Fitting a nanobody to a helix-and-loop site on a bacterial nuclease homologue

A protein surface that mixes charged, polar and oily groups poses a chemical problem: a binder must cover the hydrophobic parts while replacing the water it strips from the rest. The site considered here, on a nuclease homologue from Rhodobacterales, was of this kind. Its helices and loops placed phenylalanine and leucine among glutamines, acids, arginines and exposed backbone. The binder was a nanobody of 118 residues. All structures and binding outcomes described here were computational estimates, and none was measured.

Target sequence: MLKSFSFWACLAASCAISSASFSAPVRPQDVYVIDGDTIDVEGQRYRLVGFDTPETWKPKCNFELQLGKQATARLRTLVTSGQILEINILPGKDKYGRGLAKLLVGGADVGDILRDEGLARSYTGGKRQEWC

Starting nanobody: QVQLQESGGGLVQAGGSLRLSCAASGSISSLEYTGWYRQAPGKEREFVAAITRGGYLVYADSVKGRFTISRDNAKNTVYLQMNSLKPEDTAVYYCAVREAGYNGKSYWGQGTQVTVSS

In silico complex, binder last:
């Protein structure tokens, strides 16, 4: 008499483990850097989550503009560095209709790299800290 | 709290060079930004150059290729090497720093005069 078939409830919980998104390799030529926290991949625009870089579009001061140019140039360098490039596309969109993603270079989140270098700040939404 | 003392200003002929120094009363290696601003008479203070905590160098377009910012963390000193000086570089130069963190404060030196004669 097989009375132990209730183990299938545990398999339903393991379906919750499967992610809707995965980190996947991407070729450097398929990544276009818009600014230090925004990229296009194959015609889709993504906001890189977890950090904020200075604006190069309508900056509030010259320091913000110049630091933002450095952040943009640095991200371009990371993308073309020859290290393994991976994208993790996240569910949802931001208020501007951009996709959300993390970008990894050599296994490191570019947001962590840019923050450590002083080119970005932590950001989880809401009002941006001013750069000026 | 960080106290800043600029030095190295003066009078120089166009095409000449000056090196500004800014001595800080505390460690500069952990500051979010360390840099230089300038203010000419009758004009707003403008950004010149800065170093980020990670060592990235940023410059205003008007000084790129002529000015070089550097720092010596062991001496808590920031330098601005100014080459190929022009009369329009005439201003009071201020050392400025910003503490890291959300509520980081900014500190300014008293300034040093740079005058470039034609």
């Amino acid at each position: 008499m097989l009375k132990s078939f209730s183990f299938w409830a545990c398999l339903a919980a393991s379906c919750a483990i499967s992610s809707a998104s995965f980190s996947a390799p991407v070729r450097p030529q398929d990544v276009y850097v818009i600014d230090g926290d925004t990229i296009d991949v194959e015609g889709q625009r993504y906001r890189l989550v977890g950090f904020d870089t200075p604006e190069t579009w309508k900056p509030k001061c010259n320091f913000e503009l110049q630091l933002g140019k450095q952040a943009t140039a640095r991200l371009r360098t990371l993308v073309t560095s020859g290290q393994i490039l991976e994208i993790n596309i996240l569910p949802g969109k931001d208020k501007y209709g951009r996709g959300l993603a993390k970008l990894l270079v050599g296994g490191a989140d570019v947001g962590d790299i840019l923050r450590d270098e002083g080119l970005a700040r932590s950001y989880t939404g809401g009002k941006r800290q001013e750069w000026c | 709290q960080v106290q800043l003392q600029e030095s190295g200003g003066g009078l120089v002929q166009a095409g000449g060079s000056l090196r500004l120094s800014c001595a800080a009363s505390g460690s500069i290696s952990s500051l979010e930004y360390t840099g230089w601003y300038r203010q000419a008479p009758g004009k707003e203070r403008e950004f010149v150059a800065a170093i980020t905590r990670g060592g990235y160098l940023v410059y205003a377009d008007s000084v790129k290729g002529r000015f070089t910012i550097s720092r010596d963390n062991a001496k808590n000193t920031v330098y601005l090497q100014m080459n190929s000086l022009k009369p329009e570089d005439t201003a009071v130069y201020y050392c400025a720093v910003r503490e890291a963190g959300y509520n980081g404060k900014s500190y300014w030196g008293q300034g040093t005069q740079v005058t470039v004669s034609s």

Residues are numbered sequentially along each chain, without an antibody numbering scheme. In the starting model, the nanobody's CDR2 loop lay against the target's helices, with Y56 on target R74, E117 and L119, and V58 on target F63, Q66, L67 and Q70. Binder Y33, in CDR1, and F47, in the framework, also met target F63. Binder E32 formed a salt bridge with target R121, while in CDR3, R98 sat near the same arginine and Y102 reached target Q129. Every swap below was made in the nanobody, and each variant was compared with the parent sequence, meaning the best design up to that point.

1. The CDR2 swap Y59D was predicted to be strongly beneficial. Tyrosine had only grazed target Q66, and aspartate did no more. The new contacts appeared elsewhere, as binder Y56 settled against target Q70 and binder R98 against target R121. A small, charged residue at the edge of the interface may have let the nanobody seat differently, but the contacts at position 59 did not themselves explain the gain. This variant became the parent sequence.

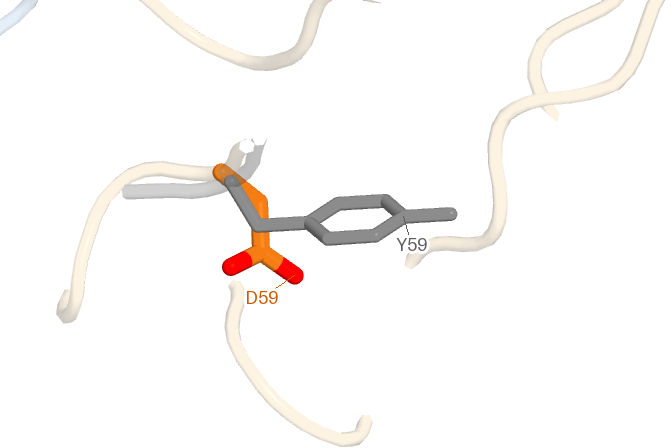
The Y59D swap, with no target residue near enough to be drawn; in the close-ups the old side chain is gray, the new one orange and target residues blue. In every panel, a dashed line is a polar contact in that particular model; some don't hold up in repeat predictions, and the text doesn't count them.

2. Y56W+L57V, a pair of neighboring swaps in CDR2, was predicted to be strongly deleterious. Tryptophan covered the same target residues as tyrosine (Q70, R74, E117 and L119) but, lacking the hydroxyl, made no hydrogen bond to R74. Valine at 57 kept the backbone hydrogen bond to target Q70. Binder R53 also lost its bond to the backbone of target D116, and binder R98 came off target R121. The change at 56 seemed the likelier cause, although the paired swaps could not be judged separately.

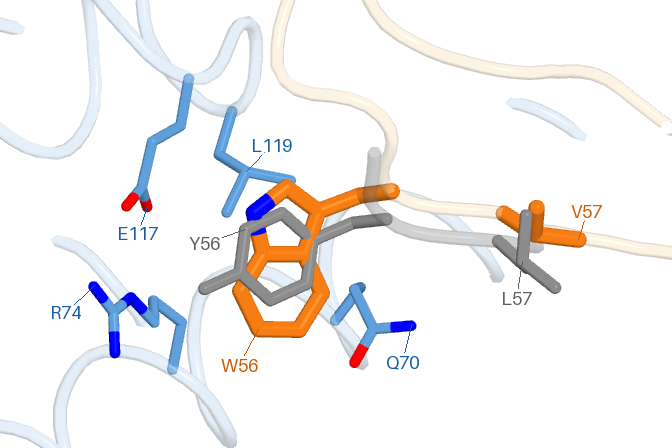
Y56W+L57V beside target Q70, R74, E117 and L119.

3. For Y56G, the prediction was a strongly deleterious effect. Glycine removed both the ring that had lain across target Q70, R74, E117 and L119 and the hydrogen bond to R74, and the variant could not be placed on the target with confidence. Tyrosine probably suited this patch because its ring could cover leucine and the hydrocarbon stems of polar side chains while its hydroxyl met a charged tip.

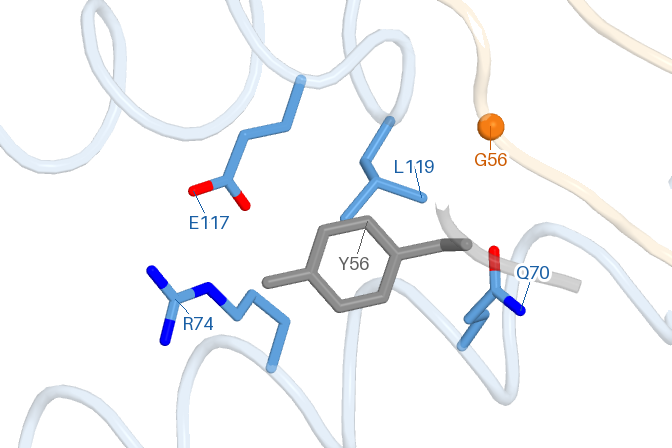
Y56G with target Q70, R74, E117 and L119.

4. Y102F, in CDR3, was predicted to be deleterious. Tyrosine had rested on target Q129 and bonded to it through the binder's backbone, whereas phenylalanine made only glancing contact. Binder Y56 gained a hydrogen bond to target E117 and binder V58 reached target F63, but the contacts of binder R53 with the D116 backbone and of binder R98 with R121 were lost. Because the missing bond at 102 had belonged to the backbone, removal of the hydroxyl did not directly explain it. A purely hydrophobic ring may have been less comfortable at this polar margin.

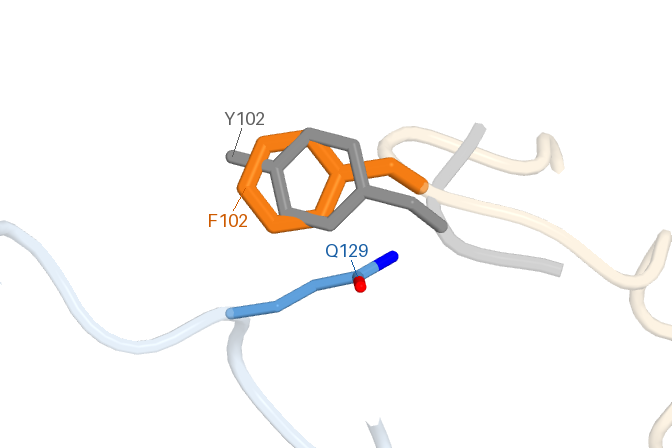
Y102F next to target Q129.

5. A strongly deleterious effect was predicted for the CDR1 swap Y33L. Leucine still lay against target F63, as tyrosine had, but two CDR3 contacts disappeared: the packing of binder R98 on target R121 and the backbone hydrogen bond from binder Y102 to target Q129. Hydrophobic contact with F63 was evidently not enough. A flat ring may have fitted this space, and supported the adjacent loop, better than a branched aliphatic group.

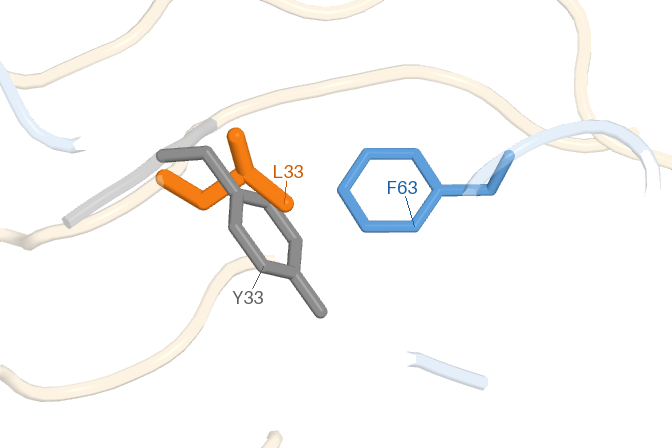
Y33L against target F63.

6. R53E reversed a charge in CDR2 and was predicted to be strongly deleterious. Arginine had packed against target D116 and donated hydrogen bonds to the backbone of target R115 and D116. With glutamate, no reliable binding arrangement emerged. A carboxylate cannot donate such bonds, and it would probably have been repelled by the target's acidic pair, D116 and E117.

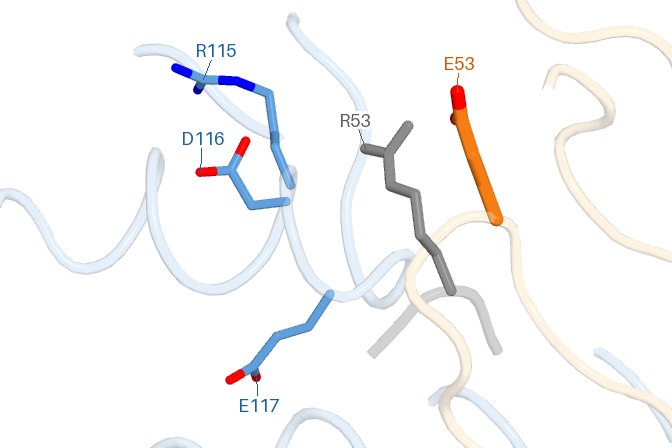
R53E near target R115, D116 and E117.

7. Together, the CDR2 and CDR3 swaps R53Y+Y102E were predicted to be deleterious. Tyrosine at 53 kept a hydrogen bond to the backbone of target R115 and lay on target G118, but gave up the contacts with D116. Glutamate at 102 only brushed target Q129, although its binder neighbor G101 took up a backbone bond to that residue. Binder Y33 gained contact with target L67 and W131, while binder R98 lost its packing on target R121. Either swap could have been responsible, and the added hydrophobic contacts did not rescue the pair.

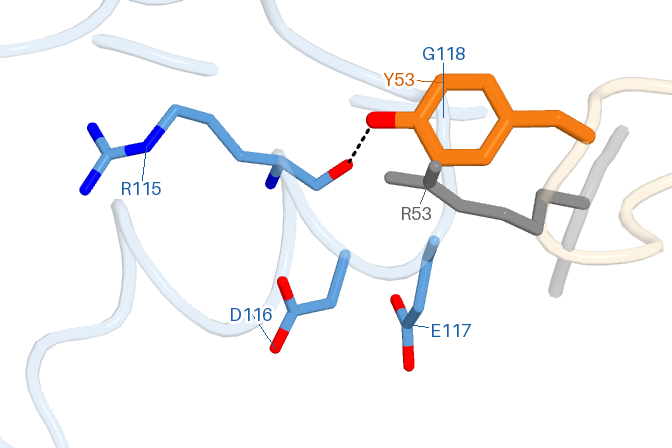
The R53Y swap beside target R115, D116, E117 and G118.

8. V58I+Y102R, also spanning CDR2 and CDR3, was predicted to be beneficial. In the parent sequence, valine had touched target Q66, L67 and Q70. Isoleucine, one carbon larger, kept those contacts and extended to target F63, plausibly filling the hydrophobic patch more completely. Arginine at 102 preserved the backbone hydrogen bond to target Q129, without the packing that tyrosine had supplied. The comparison could not divide the credit, and both swaps joined Y59D in the parent sequence.

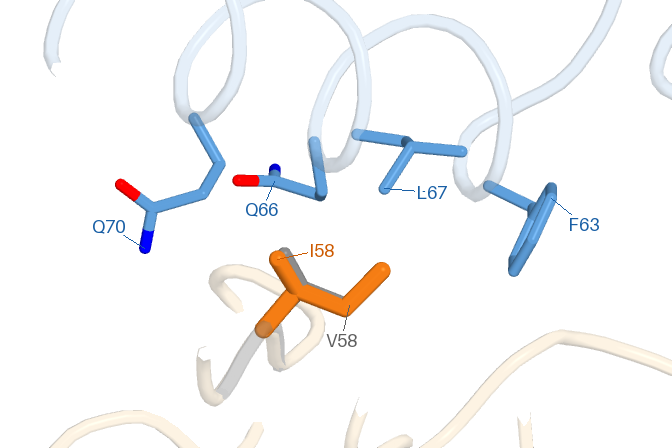
The V58I swap among target F63, Q66, L67 and Q70.

9. R98M, in CDR3, was predicted to be strongly deleterious. Binder R98 had lain against target R121 despite their like charges, and methionine made no lasting contact with the target. Binder R102 also lost its backbone bond to target Q129. New contacts, from binder Y33 to target L67 and the G118 backbone and from binder A100 to target R121, did not compensate. Arginines can stack through their flat guanidinium groups, particularly with a carboxylate such as binder E32 nearby, so the apparent repulsion may have been part of a favorable arrangement.

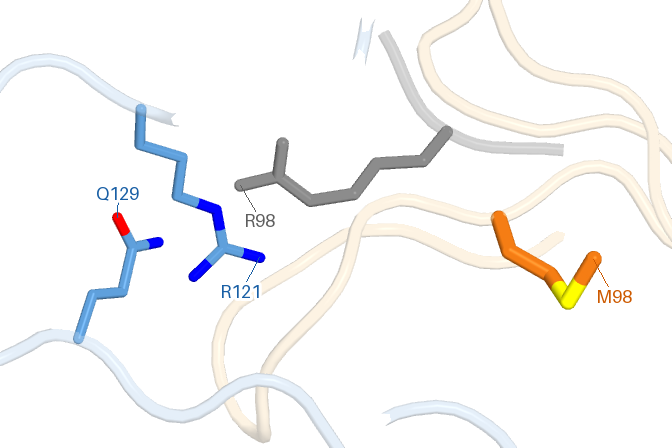
R98M with target R121 and Q129.

10. The CDR2 combination I58K+D59E was predicted to have a strongly deleterious effect. Isoleucine had been packed among target F63, Q66, L67 and Q70, while aspartate had scarcely reached Q66. No dependable model of the complex was obtained for the variant. The cost of burying lysine's charge against phenylalanine and leucine was a plausible cause, though a contribution from the longer acid at 59 could not be excluded.

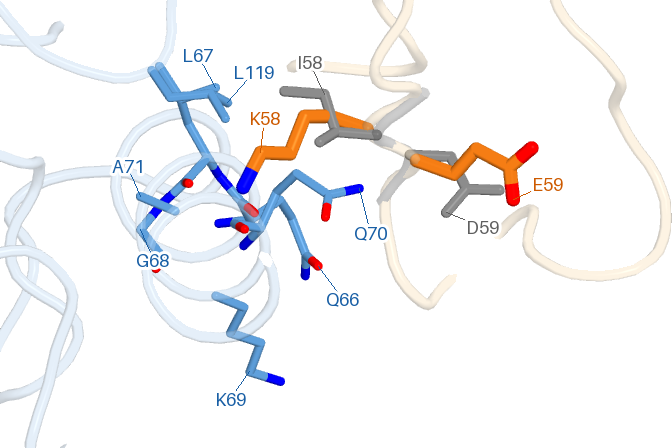
I58K+D59E laid onto the pose of the parent sequence, near target Q66, L67, Q70 and L119.

11. With E32S in CDR1, the predicted effect was strongly deleterious. Glutamate had formed a salt bridge with target R121, whereas the short, neutral serine made only marginal contact with target G118. This single swap pointed to the ion pair as an important anchor. The acid may also have offset the positive charge gathered where binder R98 met target R121.

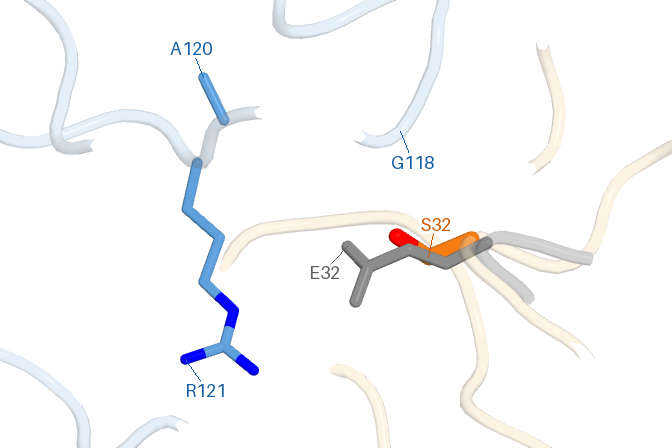
E32S beside target G118, A120 and R121.

12. Y33H, in CDR1, was predicted to be beneficial. Histidine lay against target F63 just as tyrosine had, and the neighboring binder E32 gained contact with target G118. Taken with the leucine variant, this suggested that position 33 favored a flat aromatic ring, and that a smaller one might let CDR1 sit closer. The change in contacts was modest, so that explanation remained tentative. Y33H was carried into the parent sequence.

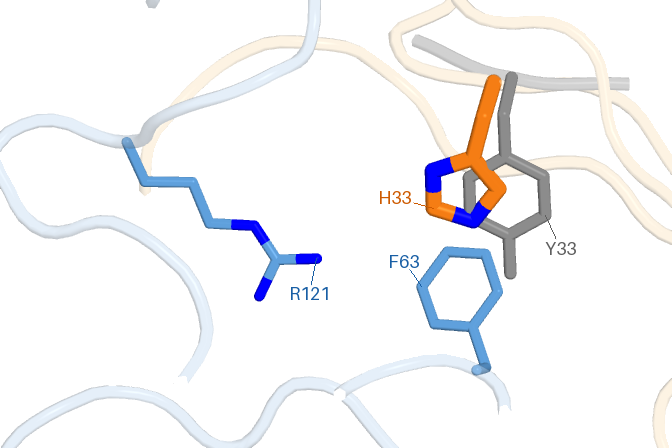
Y33H with target F63 and R121.

13. The CDR2 swap I58T was predicted to be strongly deleterious. Threonine touched target Q66 and formed a hydrogen bond to its backbone, but abandoned F63, L67 and Q70, and binder Y56 lost contact with Q70 as well. Binder A50 reached target F63, and binder R53 gained packing and a hydrogen bond at target D116, without making up the loss. Since the similarly shaped valine had been tolerated here, the likely lesson was that a new hydrogen bond could not replace hydrophobic cover at this position.

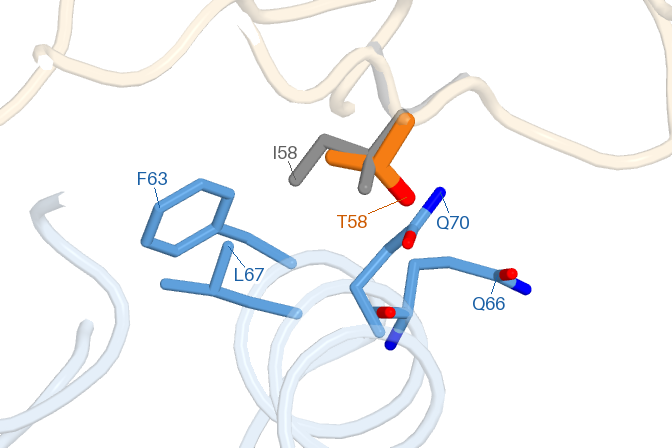
I58T facing target F63, Q66, L67 and Q70.

14. For Y56W+I58P, both in CDR2, a strongly deleterious outcome was predicted. The original tyrosine and isoleucine had together covered target F63, Q66, L67, Q70, R74, E117 and L119, and without them the nanobody's position was uncertain. Tryptophan lacked tyrosine's hydroxyl, while proline would have shortened the reach of residue 58 and constrained its backbone. Either could have disturbed the fit.

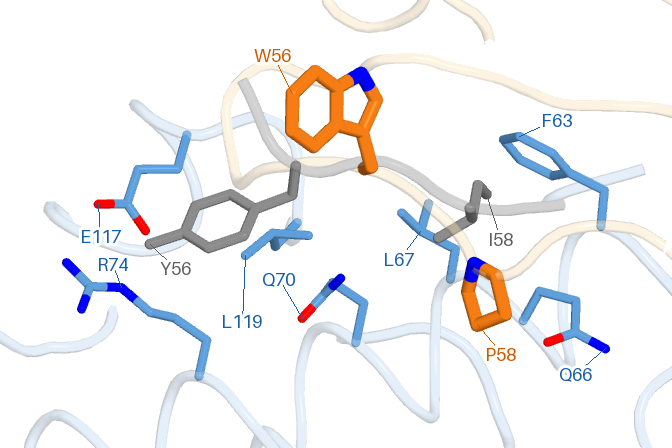
Y56W+I58P laid onto the pose of the parent sequence, with target F63, Q66, L67, Q70, R74, E117 and L119.

15. L57F, in CDR2, was predicted to be neutral. Both residues bonded to target Q70 through the binder's backbone, and neither side chain packed on the target, which probably explained the tolerance. Binder D61 and K64 gained hydrogen bonds to target Q66 with no clear overall benefit. The parent sequence kept leucine.

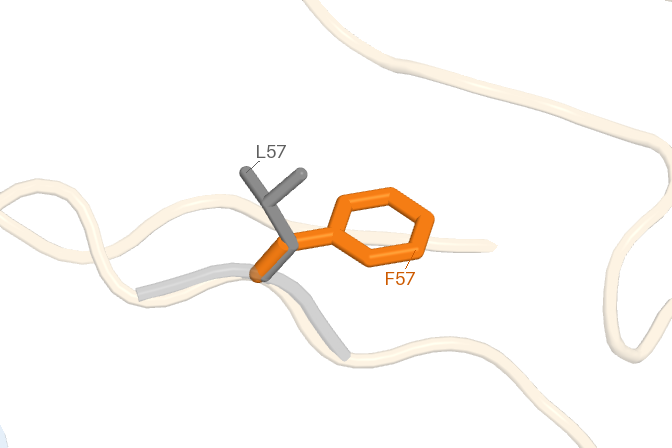
L57F, with no target residue close enough to be drawn.

16. Combining R53S+Y56V in CDR2 was predicted to be deleterious. In this parent sequence, arginine had formed a salt bridge with target D116, while serine only skimmed D116, E117 and G118. Valine at 56 retained packing on target Q70 and L119 but lost R74 and E117, and binder L57 lost its backbone bond to Q70. Both shorter side chains thus withdrew from charged partners, although their separate costs were unknown.

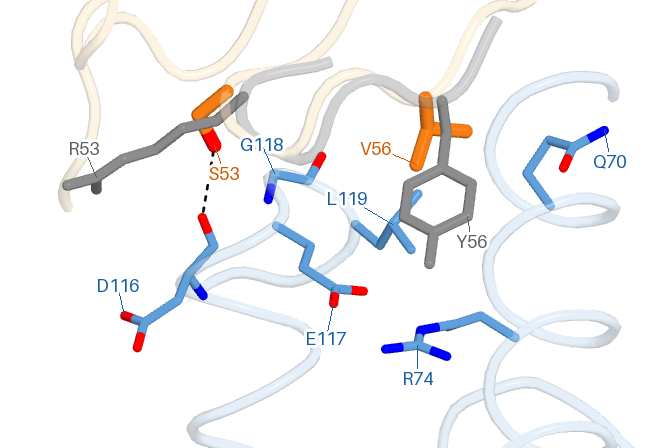
R53S+Y56V near target Q70, R74, D116, E117, G118 and L119.

17. The prediction for R102T, in CDR3, was neutral. Arginine had by now bonded to the backbone of target S122, in addition to packing on target Q129 and bonding to it through its own backbone. Threonine made only faint contact with either residue. These peripheral contacts were apparently dispensable, which hinted that V58I had supplied much of the gain in variant 8. Arginine remained in the parent sequence.

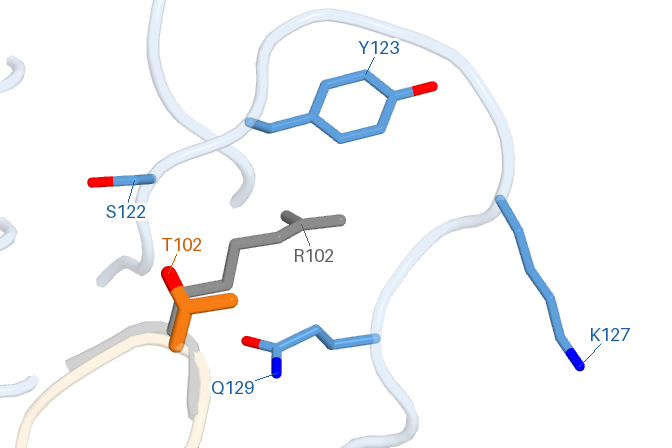
R102T beside target S122, Y123, K127 and Q129.

The best design overall was variant 12, which carried Y33H+V58I+Y59D+Y102R. Its interface was modelled with confidence, and it was predicted to be a large improvement on the starting nanobody.

Final nanobody: QVQLQESGGGLVQAGGSLRLSCAASGSISSLEHTGWYRQAPGKEREFVAAITRGGYLIDADSVKGRFTISRDNAKNTVYLQMNSLKPEDTAVYYCAVREAGRNGKSYWGQGTQVTVSS

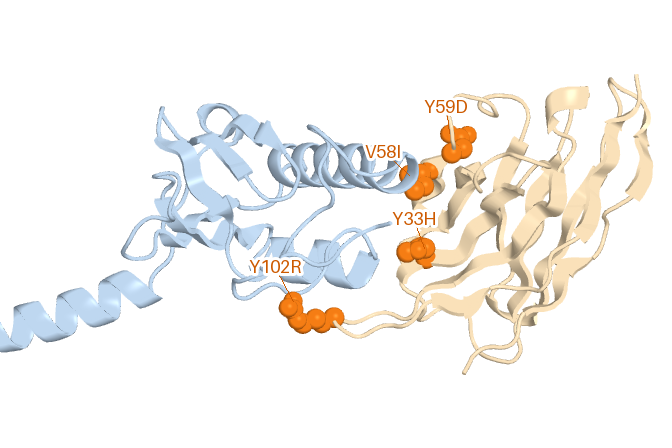
The whole final complex, with the target in pale blue, the binder in pale orange and the side chains that differ from the start shown as orange spheres.

For this target, the predictions favored a compact hydrophobic contact flanked by well-matched charges. Target F63 and L67 were best covered by an aliphatic side chain at binder position 58, preferably isoleucine, with an aromatic ring at 33, preferably histidine, also meeting F63. Tyrosine at binder position 56 supplied both packing on target L119 and a hydrogen bond to target R74. Arginine was favored at binder position 53, facing target D116, and the binder pair E32 and R98 at target R121. Binder T52, G54 and L57 added hydrogen bonds that involved backbone atoms, and framework F47 lay on target F63, though of these only position 57 was varied.

The edges allowed more freedom in the predictions. Binder position 57 accepted a larger hydrophobic residue, 102 accepted arginine or threonine, and 59 did much better with aspartate than with tyrosine. The changes to avoid were a polar side chain at 58, an aliphatic one at 33, an acid at 53, loss of the tyrosine at 56, and removal of either charged partner of target R121, even the arginine that had looked repulsive.